# A minibinder against a Chloroflexota DUF6908 protein

The target was a DUF6908 domain-containing protein from Chloroflexota, possibly a single domain of it.

Target sequence: MDNVWKIIQFCGGLDALKVCYIRLENPGYMPLVIEHIGSGPRDLPMISVAHYYKQNGDPMRDPEMTFEVNDQSGARVPYFLPVMYQQDGVSLYQEAVYRDGDKIMVRPRLVKDLGSFARMWDRNIGEQGFVEIARTRFSEIHAASQAQNALPLP

Its site comprised a strand running from Lys103 to Val106, the helix beginning around Pro108, and a neighbouring surface formed by Arg42, Asn70, Tyr79 and Leu81. The binder, 81 residues long, approached it with loops, strands and two helices.

Starting binder: MSEDNIKTISVTIKVGEEGEEPEIYNFEMEIDLNKEYTVDELLSKLKKRAFEVHGVASSRISDSDEVKYALIDILNANLSQ

Folding the sequences together gives this model.
């Protein structure tokens, strides 16, 4: 998930996602949305990565994946554990990792299949130009924020 | 074709007492893709395999949540290649 991680880092990292969300638009593709959605089954930060379209004014996930992010390894890119997959248009919902009482349950086939899908999706996110859109947008926001801090503004 | 339900994952563990050089062990373990596991079951499989391959006593491998949670990340990394 190198491209998704780059997008998150341009926004200001996981801490920035606790107070905002990322929405990236590129004409010809569905909007890409990245959100911090609390804690996952291991009590680690959980993020949502989704494409949305609208059906009768309602946002429809196509798809959404959630990941538990382990940034403790010191690796350049943290581990993204696929937790959930959802696609509203076909009423598909899958959980690869979940808590059942005191136990954490793991479904290795879903971990494998969702991990493979996530890698392909991350590559597509990069090829569709979303990383460059994020770099530009967050550079502009950072520049505007610095100008605002340099001026006495409300 | 090989059995598509059984996957072999590679595991590396560090074992050591405080003040000693850590011992590094590398081994493989089998994961049944059609089985749902608890994290505790996965750790028990790891401990059994470490003993079978290297003679590492199970008491030398931590039961901490940190170790258990790292095992899930190792599983993800191996399966998602």
């Amino acid at each position: 998930m190198d491209n998704v991680w780059k997008i998150i880092q341009f926004c200001g990292g996981l801490d920035a996602l606790k107070v905002c969300y990322i929405r990236l638009e590129n004409p010809g593709y569905m909007p890409l949305v990245i959100e911090h959605i609390g804690s996952g089954p291991r009590d680690l930060p959980m993020i949502s990565v989704a494409h949305y379209y609208k059906q009768n004014g309602d946002p429809m996930r196509d798809p959404e994946m959630t990941f538990e992010v382990n940034d403790q390894s010191g690796a350049r890119v943290p581990y993204f554990l696929p937790v959930m997959y959802q696609q509203d248009g076909v009423s598909l919902y899958q959980e690869a990792v979940y808590r059942d009482g005191d136990k954490i349950m793991v479904r290795p086939r879903l971990v494998k299949d969702l991990g493979s899908f996530a890698r392909m999706w991350d590559r597509n996110i990069g090829e569709q130009g979303f990383v460059e859109i994020a770099r530009t947008r967050f550079s502009e926001i950072h520049a505007a924020s610095q100008a605002q801090n340099a001026l006495p503004l409300p | 074709m090989s059995e598509d339900n059984i996957k072999t994952i590679s595991v590396t563990i560090k074992v050591g007492e405080e003040g000693e050089e850590p011992e590094i062990y590398n081994f493989e373990m089998e994961i049944d893709l059609n089985k749902e596991y608890t994290v505790d079951e996965l750790l028990s499989k790891l401990k059994k395999r470490a003993f079978e391959v290297h003679g590492v006593a199970s008491s030398r491998i931590s039961d901490s949540d940190e170790v258990k949670y790292a095992l899930i990340d190792i599983l993800n990394a191996n399966l998602s290649q």

All structures and binding outcomes here were predicted, with no affinity measurements behind them. Each trial made replacements in the binder and was compared with the baseline, the best design up to that point.

## Trial 1: leucine 33 to valine, tyrosine 69 to phenylalanine, leucine 79 to isoleucine, serine 80 to methionine

Predicted affinity decreased. Val33 and Ile79 both lost contact with target Pro108, although Val33 gained a backbone hydrogen bond to target Arg109. Met80 traded a hydrogen bond to target Arg119 for packing, while Phe69 kept tyrosine's contacts. Poorer coverage of the proline may have contributed, and the starting design remained the baseline.

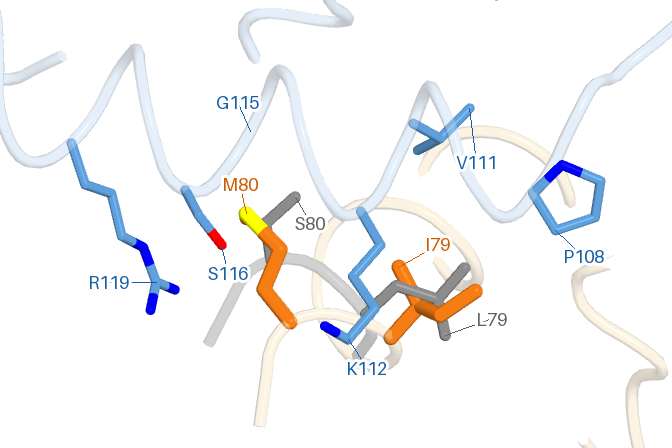
Serine 80 to methionine and leucine 79 to isoleucine near target Pro108, Lys112 and Arg119, with old side chains gray, new ones orange and target residues blue. Only one of the repeated predictions is pictured each time, with dashes for its possible hydrogen bonds; a bond that most other predictions lack is treated as absent in the text.

## Trial 2: glutamate 18 to aspartate, glutamate 36 to aspartate, valine 39 to isoleucine, asparagine 76 to glutamate

Predicted affinity was essentially unchanged, and the baseline stood. The shorter Asp36 kept the salt bridge to target Arg107 but no longer reached Tyr98. Glu76 gave up a hydrogen bond to the backbone of target Phe80 and added packing against Pro82. Ile39 behaved like valine, and position 18 lay outside the interface.

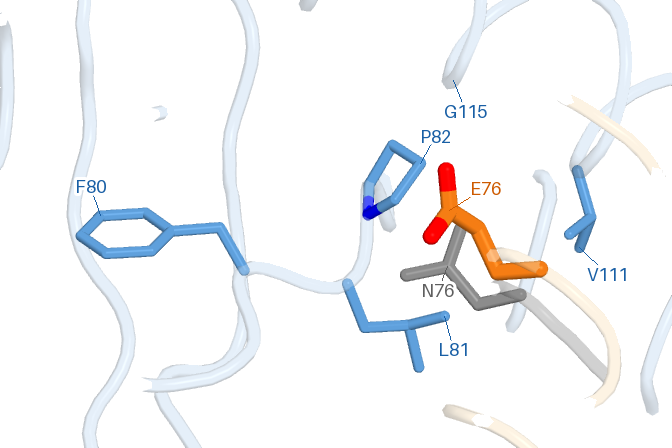
Asparagine 76 to glutamate beside target Phe80, Leu81 and Pro82.

## Trial 3: leucine 42 to isoleucine, isoleucine 72 to glutamate

The variant was predicted to bind far more weakly, with no reliable placement on the target, and was discarded. Both original residues had rested on target Val106, and Ile72 also on Leu81 and Arg42. Burying a carboxylate among nonpolar side chains is costly, making Glu72 the likelier cause.

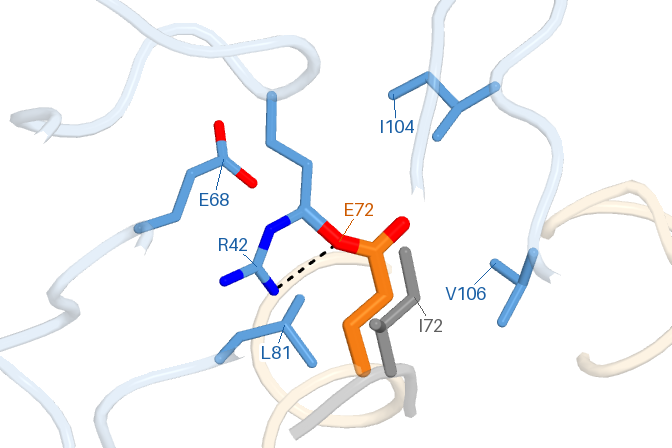
Isoleucine 72 to glutamate among target Arg42, Leu81 and Val106.

## Trial 4: aspartate 4 to serine, glutamate 36 to aspartate, leucine 42 to tryptophan, tyrosine 69 to phenylalanine

Predicted affinity was lower, so none was kept. Trp42 lost leucine's contact with target Val106, perhaps because the indole was too bulky to sit there. Asp36 again lost the bond to target Tyr98, a loss tolerated in trial 2. Phe69 preserved its contacts, and position 4 had none that persisted.

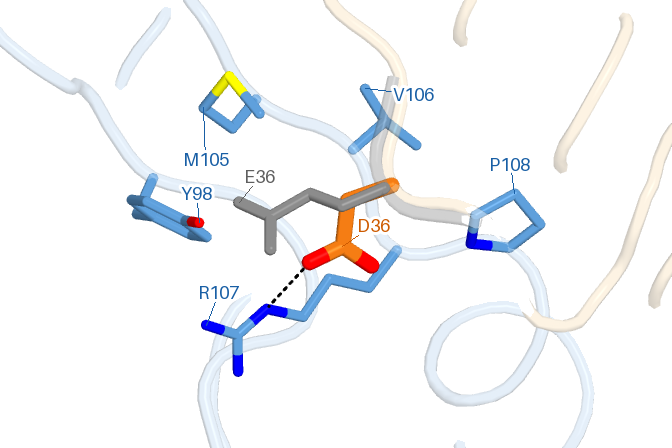
Glutamate 36 to aspartate near target Tyr98 and Arg107.

## Trial 5: asparagine 34 to leucine, aspartate 73 to asparagine

Predicted affinity decreased sharply, leaving the baseline in place. Leu34 could not reproduce the hydrogen bond to target Arg109, and binder Asn5 lost its bond there too. Neutral Asn73 reduced the salt bridge with target Arg42 to a hydrogen bond and let go of Asn70 and Tyr79. Either polar loss could have mattered.

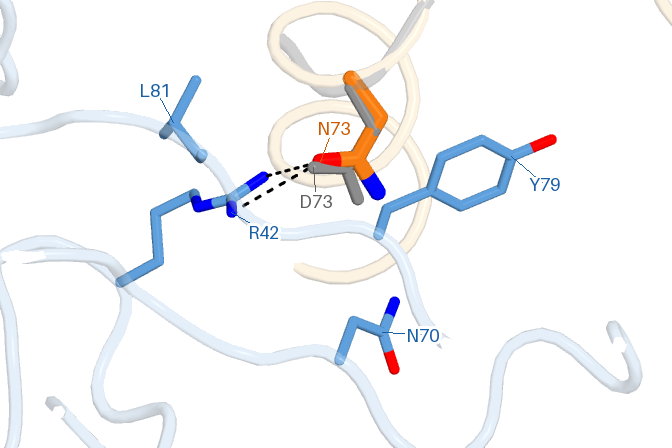
Aspartate 73 to asparagine facing target Arg42, Asn70 and Tyr79.

## Trial 6: lysine 35 to tryptophan, glutamate 36 to aspartate, leucine 42 to asparagine, aspartate 73 to glycine

Much weaker binding was predicted, without a dependable complex, and the set was dropped. Gly73 removed the charge facing target Arg42 and probably destabilized the binder's second helix. Asn42 put a polar amide where leucine had met target Val106. These seem stronger suspects than the previously tolerated Asp36 or the peripheral position 35.

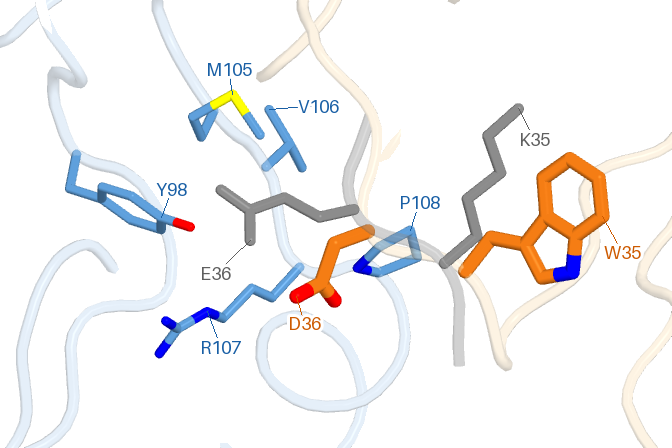
Glutamate 36 to aspartate and lysine 35 to tryptophan near target Val106, Arg107 and Pro108.

## Trial 7: lysine 7 to arginine, aspartate 73 to tyrosine

This pair had lower predicted affinity and was not retained. Tyr73 hydrogen-bonded to target Glu68 and lay against Asn70, Tyr79 and Leu81, but the salt bridge to Arg42 disappeared, as did binder Tyr69's bond to that arginine. Arg7 only grazed target Lys112, where lysine had packed. The new aromatic contacts apparently did not repay these losses.

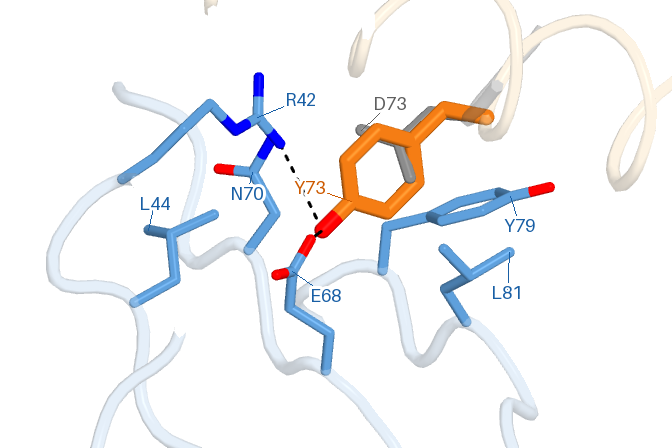
Aspartate 73 to tyrosine among target Arg42, Glu68 and Tyr79.

## Trial 8: valine 39 to leucine, isoleucine 72 to leucine

Predicted affinity increased, and this design became the baseline. The partners were unchanged: Leu39 kept its backbone hydrogen bond and packing with target Ile104, and Leu72 still met target Arg42, Leu81 and Val106. Leucine suits helices better than β-branched residues do, so a steadier scaffold or closer fit is plausible, though the contacts show neither.

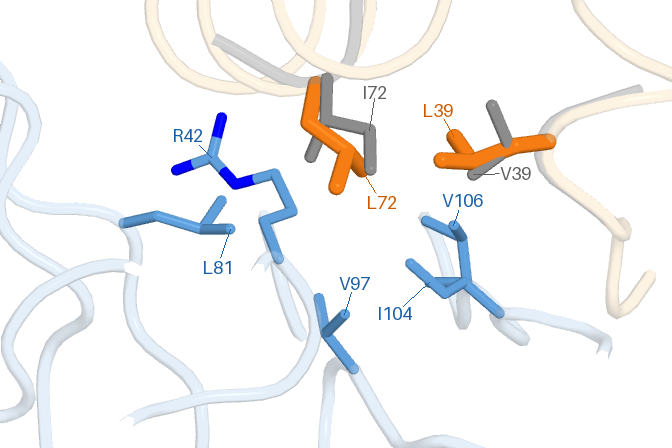
Isoleucine 72 to leucine and valine 39 to leucine against target Leu81, Ile104 and Val106.

## Trial 9: isoleucine 31 to valine, leucine 33 to glutamine, leucine 39 to methionine, leucine 79 to arginine

A large decrease in predicted affinity followed, with no credible binding arrangement, and the baseline held. Ile31, Leu33 and Leu79 had surrounded target Pro108, and their replacements were smaller, polar and charged, respectively. Arg79 may also have been repelled by target Lys112. The effect of Met39, at target Ile104, could not be separated.

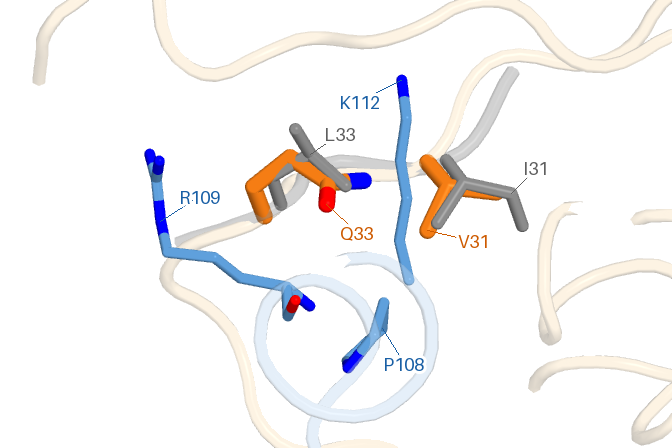
Leucine 33 to glutamine and isoleucine 31 to valine near target Pro108 and Arg109.

## Trial 10: leucine 33 to phenylalanine, leucine 42 to isoleucine, leucine 79 to phenylalanine, glutamine 81 to isoleucine

The design was predicted to bind more weakly and was set aside. Both phenylalanines kept target Pro108 and extended along its helix, but binder Asn34 and position 81 lost hydrogen bonds to target Arg109 and Arg119, respectively. The larger rings may have displaced their neighbours. Ile42 still touched target Val106, supporting the suspicion of Glu72 in trial 3.

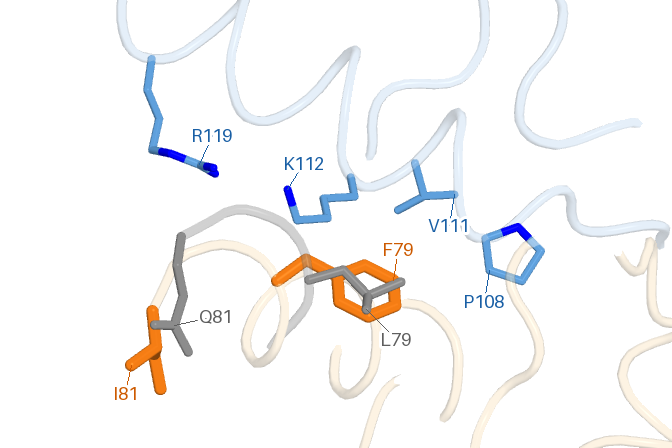
Leucine 79 to phenylalanine and glutamine 81 to isoleucine along target Pro108, Lys112 and Arg119.

## Trial 11: aspartate 32 to asparagine, lysine 48 to glutamate, tyrosine 69 to asparagine, asparagine 76 to leucine

Predicted affinity held about level, as did the baseline. Asn69 lost packing with target Ile104 but kept its own backbone's bond to Arg42, suggesting that a ring was dispensable here. Leu76 exchanged the hydrogen bond to target Phe80 for contact with Pro82. Positions 32 and 48 had little or no contact.

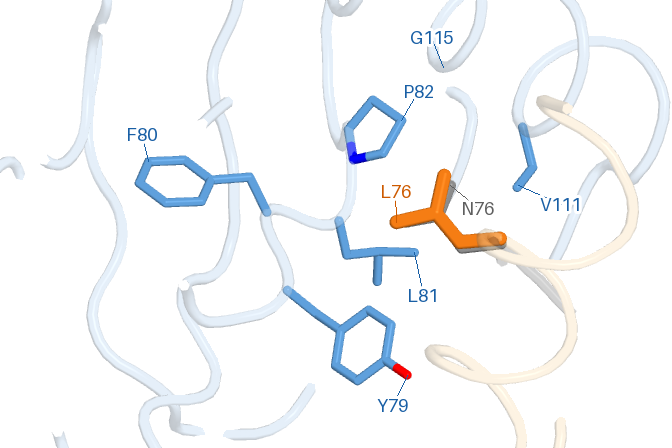
Asparagine 76 to leucine beside target Phe80, Leu81 and Pro82.

## Trial 12: leucine 39 to valine, leucine 43 to isoleucine, leucine 72 to isoleucine, asparagine 76 to serine

No clear change in predicted affinity resulted, and the leucines stayed. Val39 and Ile72 reversed trial 8 with the same partners, and position 43 remained off the interface. Ser76 left target Phe80, Leu81 and Val111 for Tyr79, where binder Ala77 also gained a hydrogen bond and packing. These gains may have offset the reversal.

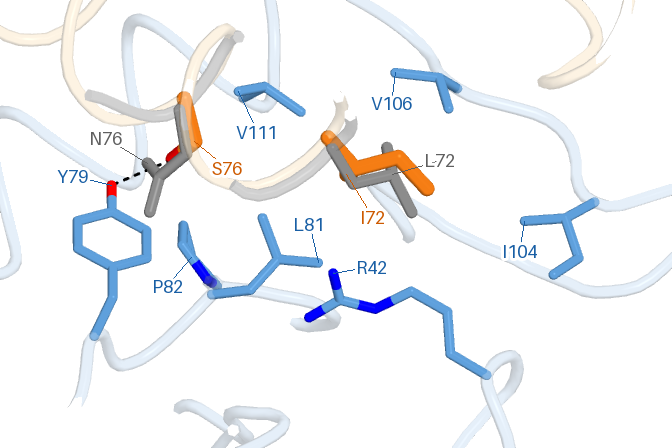
Leucine 72 to isoleucine and asparagine 76 to serine near target Tyr79, Leu81 and Val106.

## Trial 13: lysine 7 to arginine, serine 59 to aspartate, tyrosine 69 to histidine, asparagine 76 to serine

Predicted affinity was higher, and all four replacements were carried forward. His69 added a hydrogen bond to the backbone of target Arg42 and packed against Leu44 instead of Ile104. Binder Ser80 gained a bond to target Ser116, while Ser76 made only glancing contact and Asp59 none. The new bonds plausibly outweighed placing Arg7 near the like-charged target Lys112.

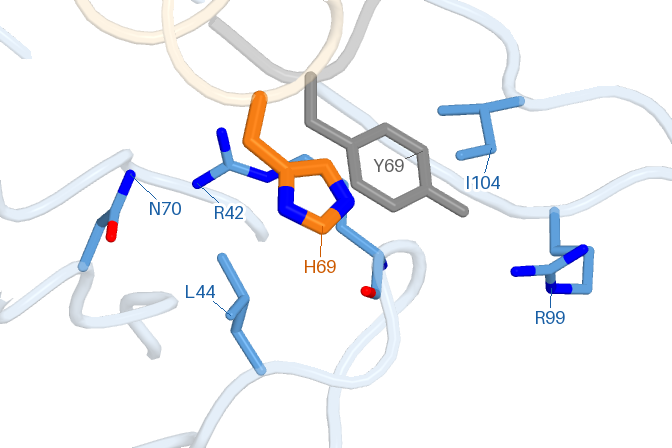
Tyrosine 69 to histidine beside target Arg42, Leu44 and Ile104.

## Trial 14: asparagine 26 to serine, glutamate 36 to isoleucine, histidine 54 to glutamate, asparagine 78 to glutamine

This combination was predicted to bind more tightly and became the baseline. Ile36 kept packing against target Met105 and Arg107 but surrendered both the salt bridge and the hydrogen bond to Tyr98. The other positions had no lasting contact with the target, so the contacts did not explain the gain.

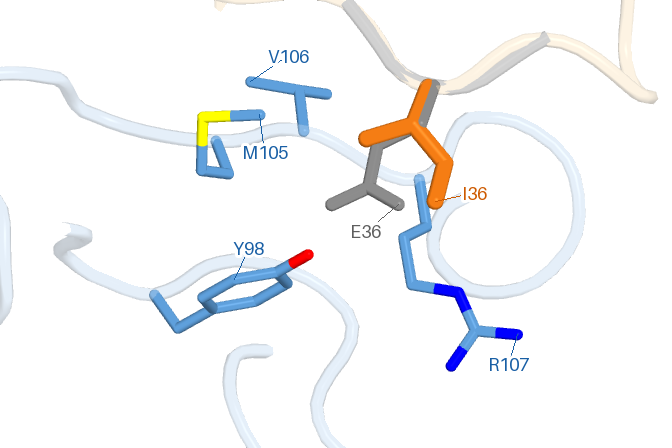
Glutamate 36 to isoleucine near target Tyr98, Met105 and Arg107.

## Trial 15: asparagine 5 to valine, arginine 7 to isoleucine, aspartate 73 to tyrosine, serine 76 to aspartate

Predicted affinity was far lower, and nothing was adopted. Tyr73 again abandoned target Arg42 for Glu68, and binder His69 and Leu72 also lost interactions with that arginine. Val5 could not hydrogen-bond to target Arg109. Asp76's new bond to target Tyr79 and Ile7's removal of a repulsive charge were evidently insufficient compensation.

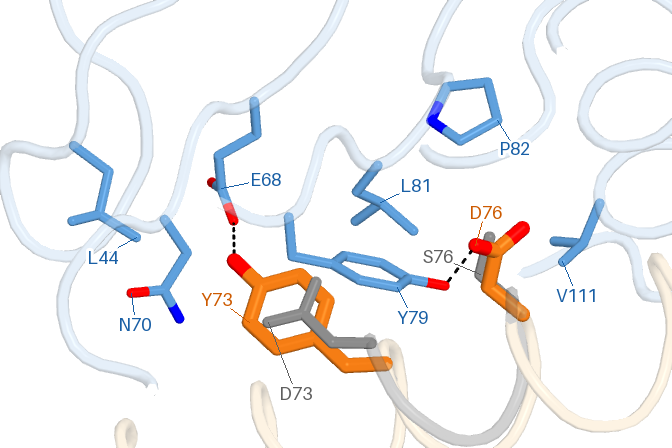
Aspartate 73 to tyrosine and serine 76 to aspartate near target Glu68, Tyr79 and Leu81.

## Trial 16: asparagine 5 to lysine, leucine 33 to isoleucine, leucine 39 to phenylalanine, aspartate 73 to lysine

Predicted affinity decreased steeply, and the baseline was retained. Lys73 lost the salt bridge to target Arg42 and the bond to Asn70, while Lys5 lost the bond to Arg109. Ile33 and Phe39 kept their contacts and added others, so positive charges introduced near target arginines seem the likelier explanation.

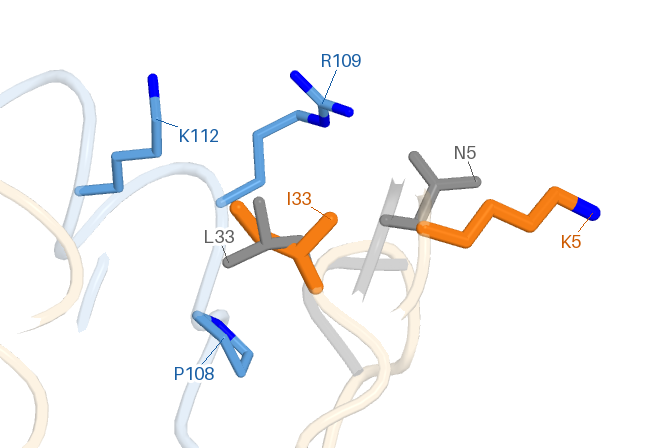
Leucine 33 to isoleucine and asparagine 5 to lysine near target Pro108, Arg109 and Lys112.

## Trial 17: valine 15 to isoleucine, serine 26 to asparagine, aspartate 32 to asparagine, isoleucine 36 to glutamate

The variant was predicted to bind about as tightly as the baseline, which stayed. Glu36 recovered the salt bridge with target Arg107 and the bond to Tyr98, while the other positions scarcely met the target, if at all. The cost of desolvating these polar groups may have cancelled their benefit.

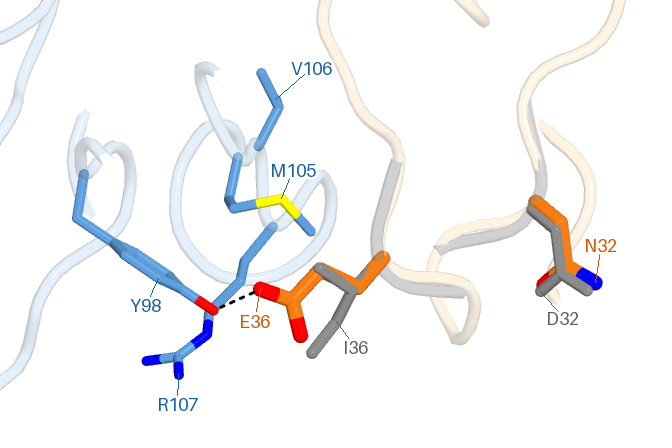
Isoleucine 36 to glutamate and aspartate 32 to asparagine near target Tyr98 and Arg107.

## Trial 18: tyrosine 37 to glutamate, leucine 39 to isoleucine, aspartate 73 to glutamate, leucine 79 to glutamate

Predicted affinity was much lower, no trustworthy complex emerged, and the set was rejected. Glu37 and Glu79 put charges where a ring and a leucine had covered target Pro108, a probable penalty. Ile39 had been tolerated earlier. Glu73 preserved the charge facing target Arg42, but its own effect remained unknown.

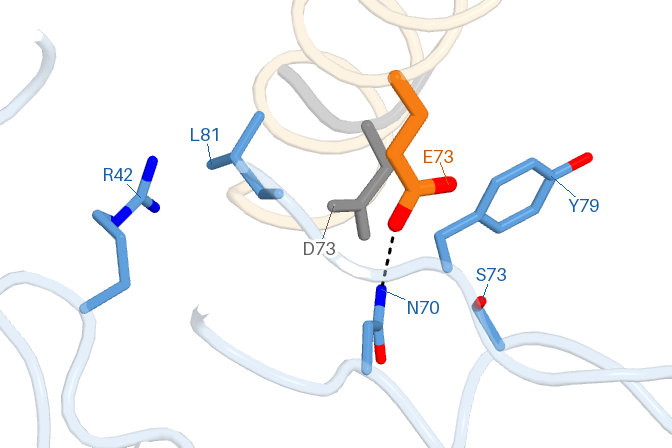
Aspartate 73 to glutamate near target Arg42, Asn70 and Tyr79.

## Trial 19: isoleucine 36 to glutamate, leucine 43 to phenylalanine

Predicted affinity again showed no real change, and neither replacement was kept. Glu36 restored its polar contacts with target Tyr98 and Arg107. Phe43 stayed off the interface, although binder His69 and Leu72 lost some packing. With trial 17, this suggested that Ile36 alone did not account for the gain in trial 14.

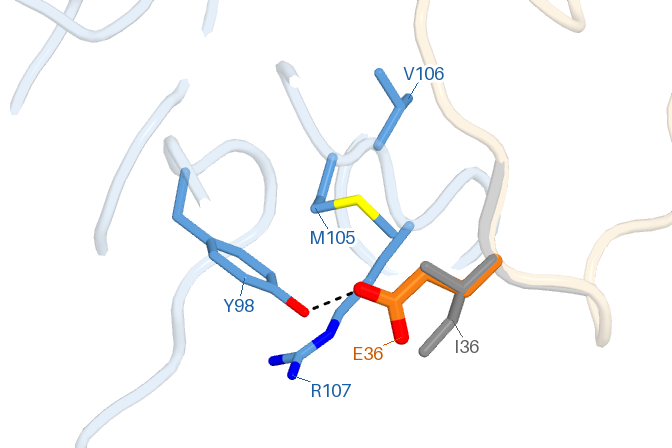
Isoleucine 36 to glutamate beside target Tyr98, Met105 and Arg107.

## The resulting design

The best design came from trial 14 and combined the replacements of trials 8, 13 and 14. Its interface was modelled with confidence, and its predicted affinity was far higher than that of the starting binder.

Final binder: MSEDNIRTISVTIKVGEEGEEPEIYSFEMEIDLNKIYTLDELLSKLKKRAFEVEGVASDRISDSDEVKHALLDILSAQLSQ

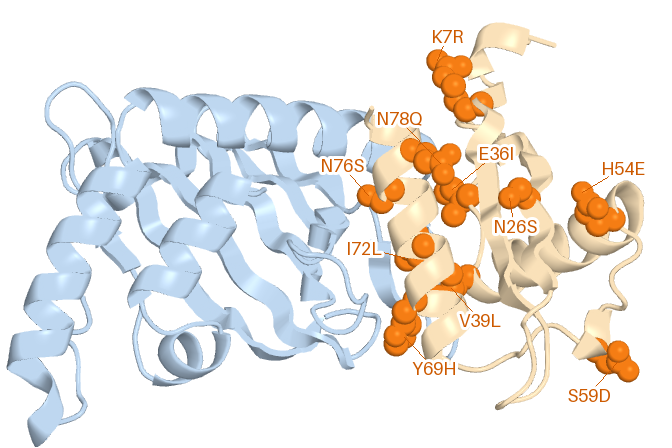
The final complex, with the target pale blue, the binder pale orange and side chains differing from the start shown as orange spheres.

## What the target wants from a binder

The predictions favored a nonpolar centre with polar anchors around it, although grouped replacements left individual contributions uncertain. Binder Tyr37 and Leu39 paired their backbones with target Val106 and Ile104. Medium-sized aliphatic side chains suited binder positions 39, 42 and 72, with leucine at each in the best design. Binder Ile31, Leu33, Tyr37 and Leu79 covered target Pro108. Variants bringing charged or polar side chains into either patch, or bulky rings to positions 33, 42 and 79, had lower predicted affinity.

Among polar groups, the predictions favored binder Asp73 against target Arg42 and Asn70, and every variant replacing it fared worse. They also favored keeping binder Asn5 and Asn34 at target Arg109, and Ser80 at target Ser116 and Arg119. Histidine at binder position 69 offered an additional hydrogen bond, while positions 36 and 76 accepted both polar and nonpolar residues. The changes to avoid were those that buried charge, faced the target's arginines with lysine, or gained packing at the expense of these anchors.